# Reading an Interface: A Helical Minibinder on the Enterococcal Protein L50E

A glutamate on an exposed loop is the most distinctive feature of this site. It offers a negative charge and open backbone at the rim of a groove that is otherwise largely greasy. The target is L50E, a small helical protein from Enterococcus (L50E is its name, not a substitution), and the binder is a minibinder of 88 residues. Structures and outcomes alike are computed here; no experiment has tested them.

Target sequence: MENYFSNFSLEDQNFMIDFLLSEGNISRMCKKGYSYSKVKKKLQCINEKIGKDRYTEDALKVYLDILVSEDILFPEIASLIYKKHKGAL

Starting binder sequence: QSFSEFVKSLKELEESDPSAEEIIEALAKFDPRFGETAKELNLSLDKLKYVARSFIIIKNIEELFGIKFAKSEEEASEFLIEIIKAVA

Here is the predicted structure of the unmutated complex.
């Protein structure tokens, strides 16, 4: 199975899942064993990896679809976010 | 107040089990139009919490993907107002 996240280590995949489920709350990340500096460093490394090609649109779509499927985000809001990224707003 | 500082305050507020009025006050402190829009739409506490959550998610996406949704303060406010309206 290939998807956007398959190019990341298991550790980085787990970090991205934890960050998504924590909704970026550093306190919640710390309760899962992350430090503030580790969170910032991981985000920077992941961001650099994403930003090297046209992956961002596909990755953003996958992330938004996950949030919608988990009932974390309304589909209407996910659509607005994606449209804003694409410049359609 | 920067958007980053605003979102930090929303995260702290979320952890404090806020009232509807506290959420509206925090929104209005950043941009009065956010508070006005939330009041005009008569958003419930659950929907106000969801507005705050949506703003936090937007910032998380910017950090995770290294993108910016808006190039100016006004563009950012217009986008975030559209988010508030969509929660209604």
């Amino acid at each position: 199975m290939e998807n956007y996240f398959s190019n990341f280590s298991l550790e980085d995949q787990n970090f991205m899942i934890d960050f998504l489920l924590s909704e970026g709350n550093i306190s919640r990340m710390c309760k899962k064993g992350y430090s503030y500096s580790k969170v910032k460093k991981k985000l920077q490394c992941i961001n650099e990896k994403i930003g090297k090609d046209r992956y961002t649109e596909d990755a953003l779509k996958v992330y938004l679809d996950i949030l919608v499927s988990e009932d974390i985000l309304f589909p209407e809001i996910a659509s607005l976010i994606y449209k804003k990224h694409k410049g359609a707003l | 107040q920067s958007f980053s500082e605003f979102v930090k305050s929303l995260k702290e507020l979320e952890e404090s089990d806020p009232s509807a009025e506290e959420i509206i006050e925090a929104l209005a402190k950043f941009d009065p139009r956010f508070g006005e829009t939330a009041k005009e739409l008569n958003l419930s506490l659950d929907k106000l919490k969801y507005v705050a959550r949506s703003f936090i998610i937007i910032k998380n996406i910017e950090e995770l993907f290294g993108i910016k949704f808006a190039k100016s303060e006004e563009e950012a406010s217009e986008f975030l107002i559209e988010i508030i309206k969509a929660v209604a």

The glutamate is the target's E23, followed by G24 and N25. In the starting design, the binder's helix 4 crosses the site. Its R53 pairs with E23 through opposite charge, and its N60 hydrogen-bonds to the E23 backbone. Further along, the binder's I61, L64 and F65 face a hydrophobic patch that includes the target's L60 and Y63. Helix 1 approaches the E23 loop with K11, E14 and E15, while helix 5 places E75 against the target's K84. Each mutant below is compared with the running best, which at first is this starting design.

## 1. K11R, V51Y and F65M

Our calculations indicate that K11R, V51Y and F65M together are roughly neutral toward complex formation with the target. The running best stays as it is. On helix 1, K11 hydrogen-bonds to the G24 backbone; R11 only grazes the loop. On helix 4, position 51 has no lasting target contact as valine or as tyrosine. F65 sits against the target's I50, A59, L60 and Y63, and M65 keeps most of that surface, exchanging I50 for T56. Both side chains are large and hydrophobic, which may be why so little changes.

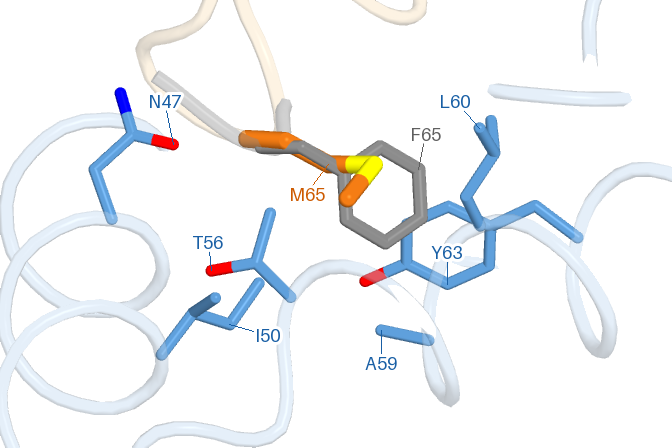
The F65M change beside target residues N47, I50, T56, A59, L60 and Y63, with the old side chain in gray, the new one in orange and the target in blue. The close-ups each come from a single predicted structure, whose polar contacts are dashed; the description keeps to bonds found in a majority of the models.

## 2. Y50I, N60S and F65M

Y50I, N60S and F65M, and binding to the target. Predicted direction: upward. This mutant becomes the running best. All three changes lie on helix 4. Y50 rests on the target's L73 and F74 and hydrogen-bonds to the F74 backbone; I50 keeps only the contact with F74. N60 hydrogen-bonds to the E23 backbone, whereas S60 touches F19, E23 and G24 lightly. M65 lies against T56, L60 and Y63. Nearby, the binder's I56 now meets E23 and its I57 meets I72. The listed contacts do not plainly explain the gain, and it cannot be divided among the three changes.

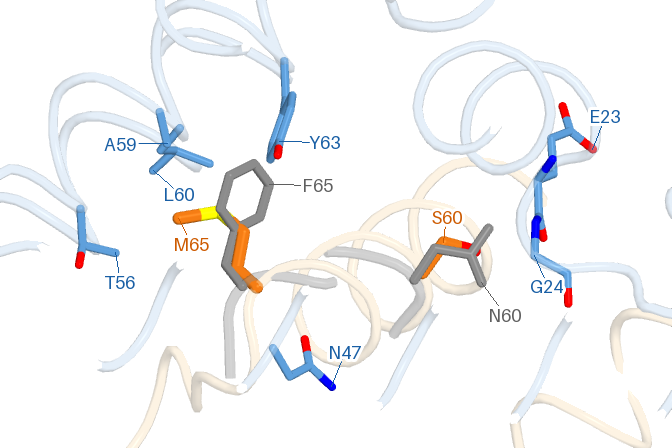
The F65M and N60S changes beside target residues E23, G24, N47, T56, A59, L60 and Y63.

## 3. I50N and M65R

Bearing the I50N and M65R substitutions, the binder is predicted to bind the target less strongly. The running best is retained. N50 actually gains contacts, with hydrogen bonds to the backbones of I72 and F74. M65, by contrast, gives up its hold on T56, L60 and Y63, and R65 makes only glancing contact there. The whole binder also shifts, and K11 loses its hydrogen bond to the G24 backbone. A likely reason is that a charged arginine suits this greasy patch poorly, though the two changes are not separated.

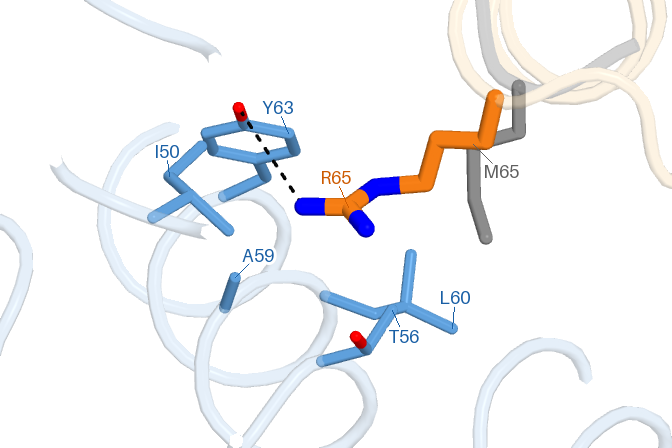
The M65R change beside target residues I50, T56, A59, L60 and Y63, with the old binder laid onto the new pose.

## 4. K11R and K47Q

Predicted binding verdict, K11R and K47Q in the binder: improved. The pair is carried forward in the new running best. K11, on helix 1, hydrogen-bonds to the G24 backbone; R11 instead lies against G24 itself. K47, near the start of helix 4, has no lasting target contact, and neither does Q47. Arginine keeps the positive charge near E23, which may help, but K11R was also part of the neutral first mutant. The contacts do not show which change matters.

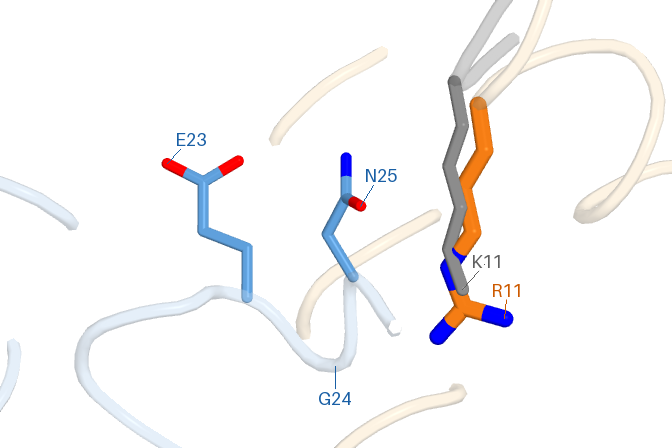
The K11R change beside target residues E23, G24 and N25.

## 5. E63Q and I67M

Our calculations indicate that E63Q and I67M together disfavor complex formation with the target. The running best does not change. On helix 4, E63 lies against F19 while its backbone hydrogen-bonds to N47. Q63 keeps the F19 contact, but the backbone bond disappears. In the loop after helix 4, I67 only brushes H85, and M67 settles against it more fully. The extra contact at H85 evidently does not compensate in the prediction; the lost hydrogen bond at 63 may contribute.

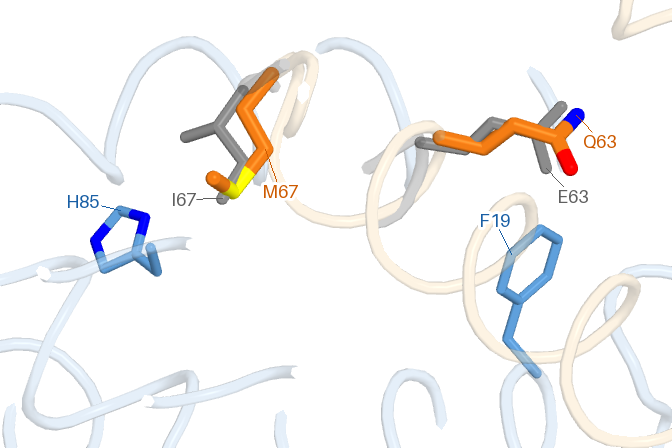
The E63Q and I67M changes beside target residues F19 and H85.

## 6. S60E and E75D

S60E and E75D, and binding to the target. Predicted direction: downward. The running best is kept. In the running best, S60 on helix 4 hydrogen-bonds to the E23 backbone; E60 has no lasting contact. On helix 5, E75 both lies against K84 and forms a salt bridge with it, and the shorter D75 keeps only the salt bridge. Contacts from helix 1 to R28 and N25 are lost too. Placing a second negative charge near E23 is a plausible cause, but E75D may share the blame.

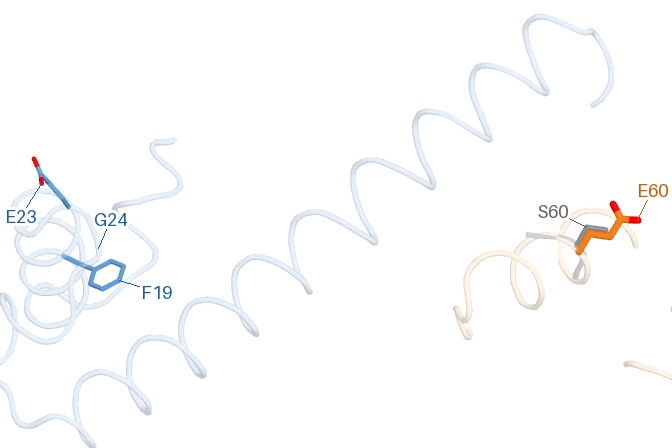
The S60E change beside target residues F19, E23 and G24.

## 7. I61T, L64M and E75D

Bearing the I61T, L64M and E75D substitutions, the binder is predicted to bind the target much less strongly. The running best stands. L64, on helix 4, nestles among the target's M16, F19, L20, I46 and Y63; M64 keeps only Y63. I61 rests on L60, while T61 moves to Y63. D75 again holds its salt bridge with K84 without the packing. The hydrogen bond from S60 to the E23 backbone also goes. The shrunken hydrophobic contact around position 64 is the most visible loss, but three changes arrive together.

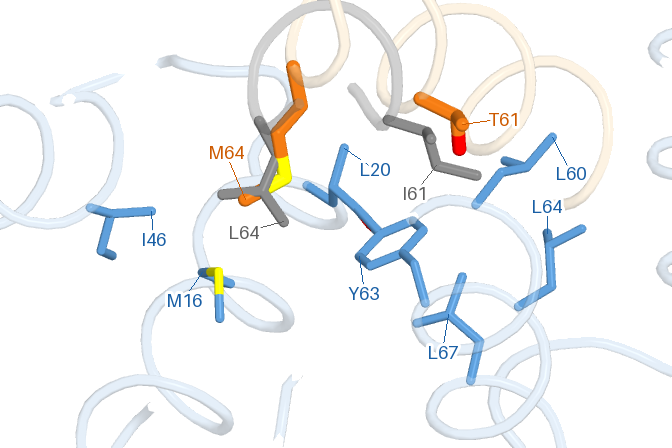
The L64M and I61T changes beside target residues M16, L20, I46, L60, Y63, L64 and L67.

## 8. L64I

Predicted binding verdict, L64I in the binder: much worsened. The running best remains in place. This change stands alone, so the loss belongs to it. I64 keeps M16, F19 and Y63 and adds L43, but it no longer reaches L20 or I46. Leucine and isoleucine are equally greasy and equal in size, differing only in where they branch. The inference is that this pocket responds to side-chain shape as well as to hydrophobicity.

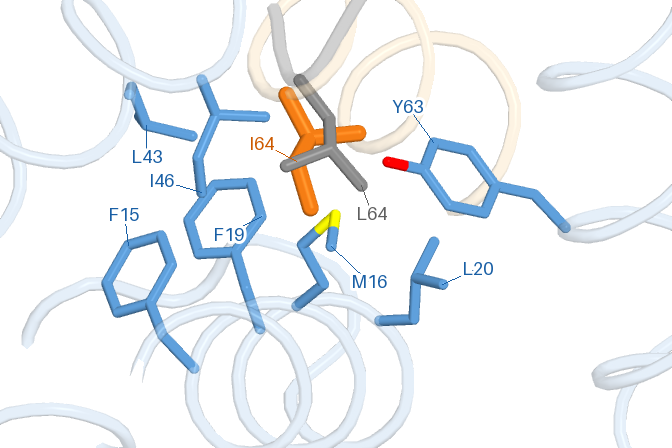
The L64I change beside target residues F15, M16, F19, L20, L43, I46 and Y63.

## 9. R53H

Our calculations indicate that R53H is about neutral toward complex formation with the target. The running best is unchanged. R53, on helix 4, lies against E23 and forms a salt bridge with it. H53 stays against E23, hydrogen-bonds to it and also touches I72. A polar partner for the glutamate is thus preserved, which may explain why exchanging one side chain for the other costs little.

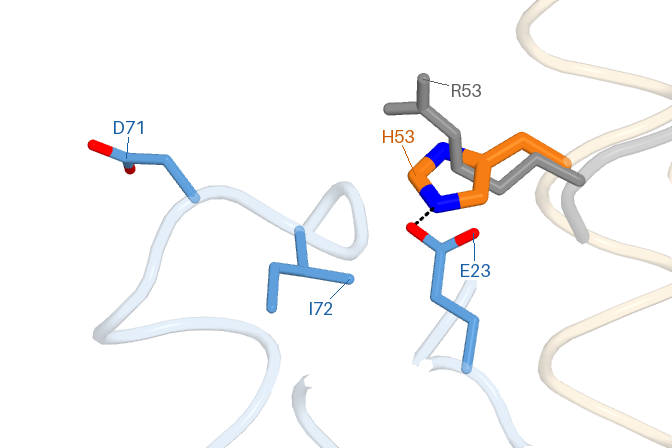
The R53H change beside target residues E23, D71 and I72.

## 10. L64P and E75R

L64P and E75R, and binding to the target. Predicted direction: steeply downward. The running best holds. L64 fills the pocket around F19, and E75 pairs with K84. For this mutant the modelled complex is too uncertain for the new contacts to be read. General chemistry still offers a reason: proline disrupts helices, and position 64 lies within one. Arginine at 75 would also set positive charge against positive charge at K84. The two effects cannot be separated.

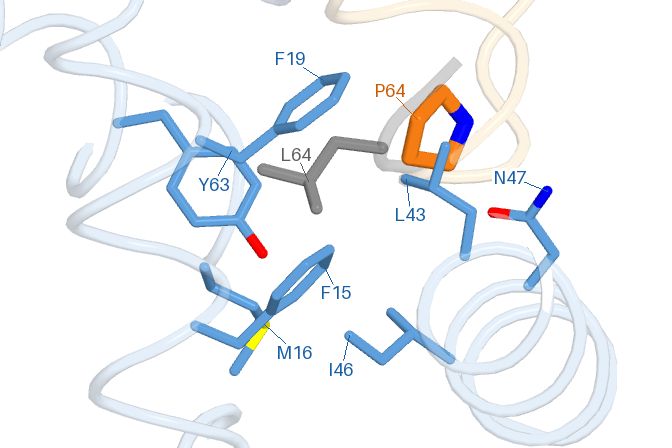
The L64P change beside target residues F15, M16, F19, L43, I46, N47 and Y63, with the variant laid onto the earlier design's pose.

## 11. M65F

Bearing the M65F substitution, the binder is predicted to bind the target much less strongly. The running best is not replaced. This single change restores the starting residue. M65 lies against T56, L60 and Y63; F65 takes up I50 and A59 and lets T56 go. Meanwhile, the neighboring L64 loses L20, and F69 loses L60. The rigid aromatic ring may fit less easily beside L64 than flexible methionine does. In the first mutant the reverse exchange was part of a neutral set, so the preference may depend on the surrounding sequence.

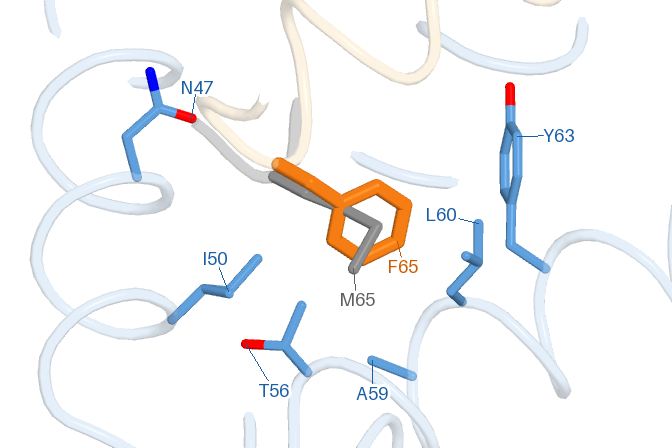
The M65F change beside target residues N47, I50, T56, A59, L60 and Y63.

## 12. L64I and I67L

Predicted binding verdict, L64I and I67L in the binder: much worsened. The running best carries on. I64 shows the same contacts as it does alone, again without L20 and I46. In the loop, I67 merely brushes H85, whereas L67 lies against both T56 and H85. The added loop contact does not rescue the mutant. Since L64I is sharply unfavorable by itself, it probably accounts for much of the loss here.

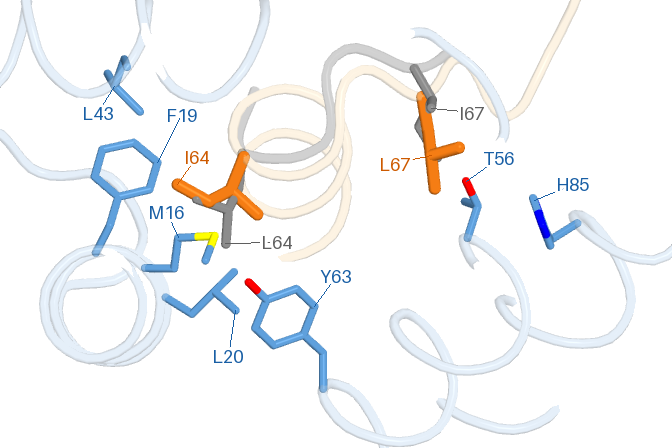
The L64I and I67L changes beside target residues M16, F19, L20, L43, T56, Y63 and H85.

## 13. S54Y and S60F

Our calculations indicate that S54Y and S60F together strongly disfavor complex formation with the target. The running best persists. Both changes put a large ring where helix 4 has a small serine. S54 touches I77; Y54 adds L73 and a hydrogen bond to the F74 backbone. S60 hydrogen-bonds to the E23 backbone; F60 gives that up and covers F19, L20, E23 and G24. Contacts from E14 to R28, E15 to N25 and I57 to I72 vanish. The bulk may cost more than its added contacts return, but neither ring is tested alone.

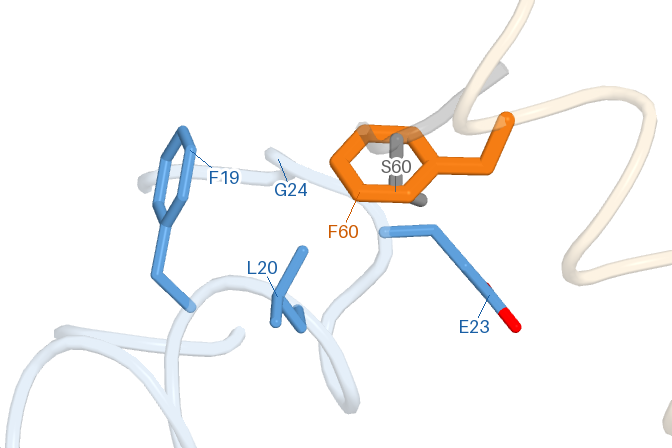
The S60F change beside target residues F19, L20, E23 and G24.

## 14. R53G and E63Y

R53G and E63Y, and binding to the target. Predicted direction: steeply downward. The running best stays put. R53 holds E23 by a salt bridge, while G53, with no side chain, makes no lasting contact. E63 lies against F19 with its backbone bonded to N47; Y63 keeps F19 and loses the N47 bond. The salt bridge from E14 to R28 is lost as well. Leaving E23 without its partner is one likely cause, with the share due to E63Y unknown.

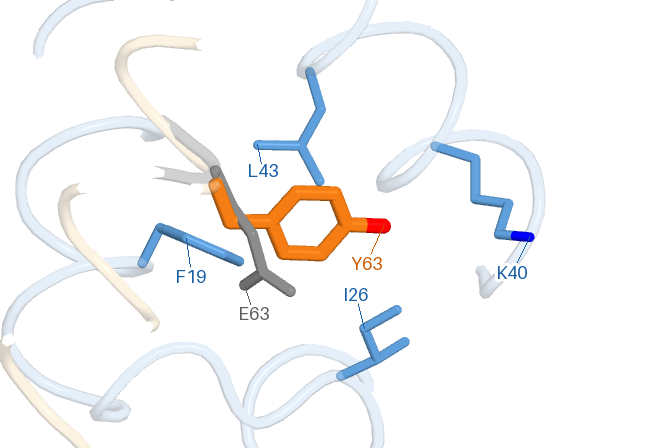
The E63Y change beside target residues F19, I26, K40 and L43.

## 15. I57F

Bearing the I57F substitution, the binder is predicted to bind the target with essentially unchanged strength. The running best is still the one to beat. I57, on helix 4, lies against I72 and L73. F57 keeps I72, gives up L73 and reaches E23 and L67. Both residues are hydrophobic, so the exchange of neighbors may simply balance out.

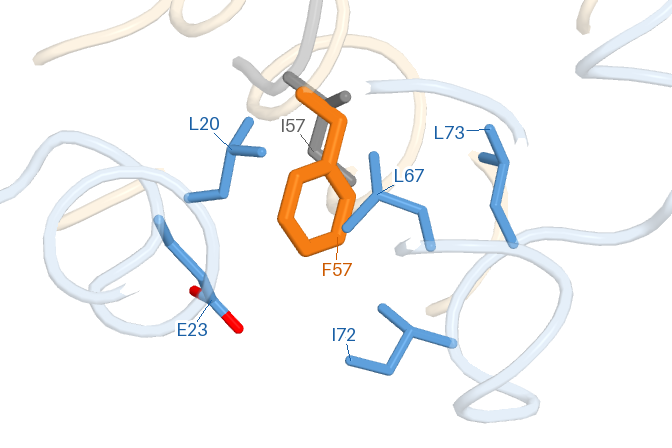
The I57F change beside target residues L20, E23, L67, I72 and L73.

## 16. I57L

Predicted binding verdict, I57L in the binder: improved. This mutant becomes the running best. L57 keeps both I72 and L73 and adds E23 and L67, and the nearby L64 gains L43. The hydrogen bond from E15 to N25 is lost. Because the change stands alone, the gain is its own; broader hydrophobic contact is the likely reason.

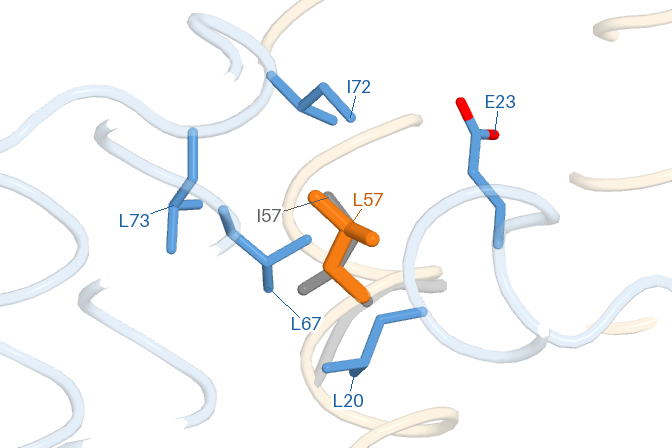
The I57L change beside target residues L20, E23, L67, I72 and L73.

## The final design

The last mutant is the overall best, and it is predicted to bind far better than the starting design. It carries K11R, K47Q, Y50I, I57L, N60S and F65M.

Final binder sequence: QSFSEFVKSLRELEESDPSAEEIIEALAKFDPRFGETAKELNLSLDQLKIVARSFILIKSIEELMGIKFAKSEEEASEFLIEIIKAVA

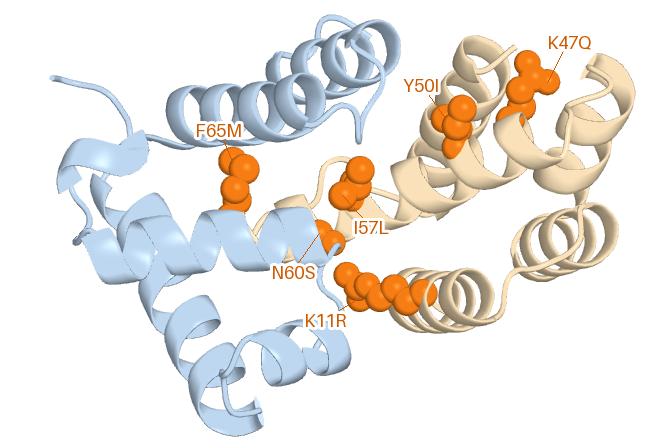
The whole final complex, with the target in pale blue, the binder in pale orange and the side chains that differ from the start as orange spheres.

## What this target wants from a binder

The predictions favor a helix that is greasy along its center and polar where it meets E23. Position 64 is the most demanding: it calls for leucine, set among M16, F19, L20 and Y63. Isoleucine alone is sharply unfavorable, and methionine and proline appear only in mutants that fare far worse. Position 65 favors methionine over phenylalanine in the improved background, and arginine there belongs to a losing pair. Position 57 favors leucine, with isoleucine and phenylalanine about level behind it.

Around E23, position 53 needs a polar partner: arginine and histidine serve about equally, while glycine falls in a losing pair. Position 60 seems to suit a small polar serine, since glutamate and phenylalanine both accompany losses, though never alone. Arginine at 11 is compatible with the loop, but its separate value is unproven. Keeping glutamate at 63 and 75 is the cautious choice, because every replacement tried there sits in a mutant that loses ground.

What to avoid, then, is charge in the greasy patch, added negative charge beside E23, and proline within the helix. Large rings in place of the small serines are also doubtful. Above all, new contacts are not a gain in themselves: several mutants acquire them and are still predicted to bind less well.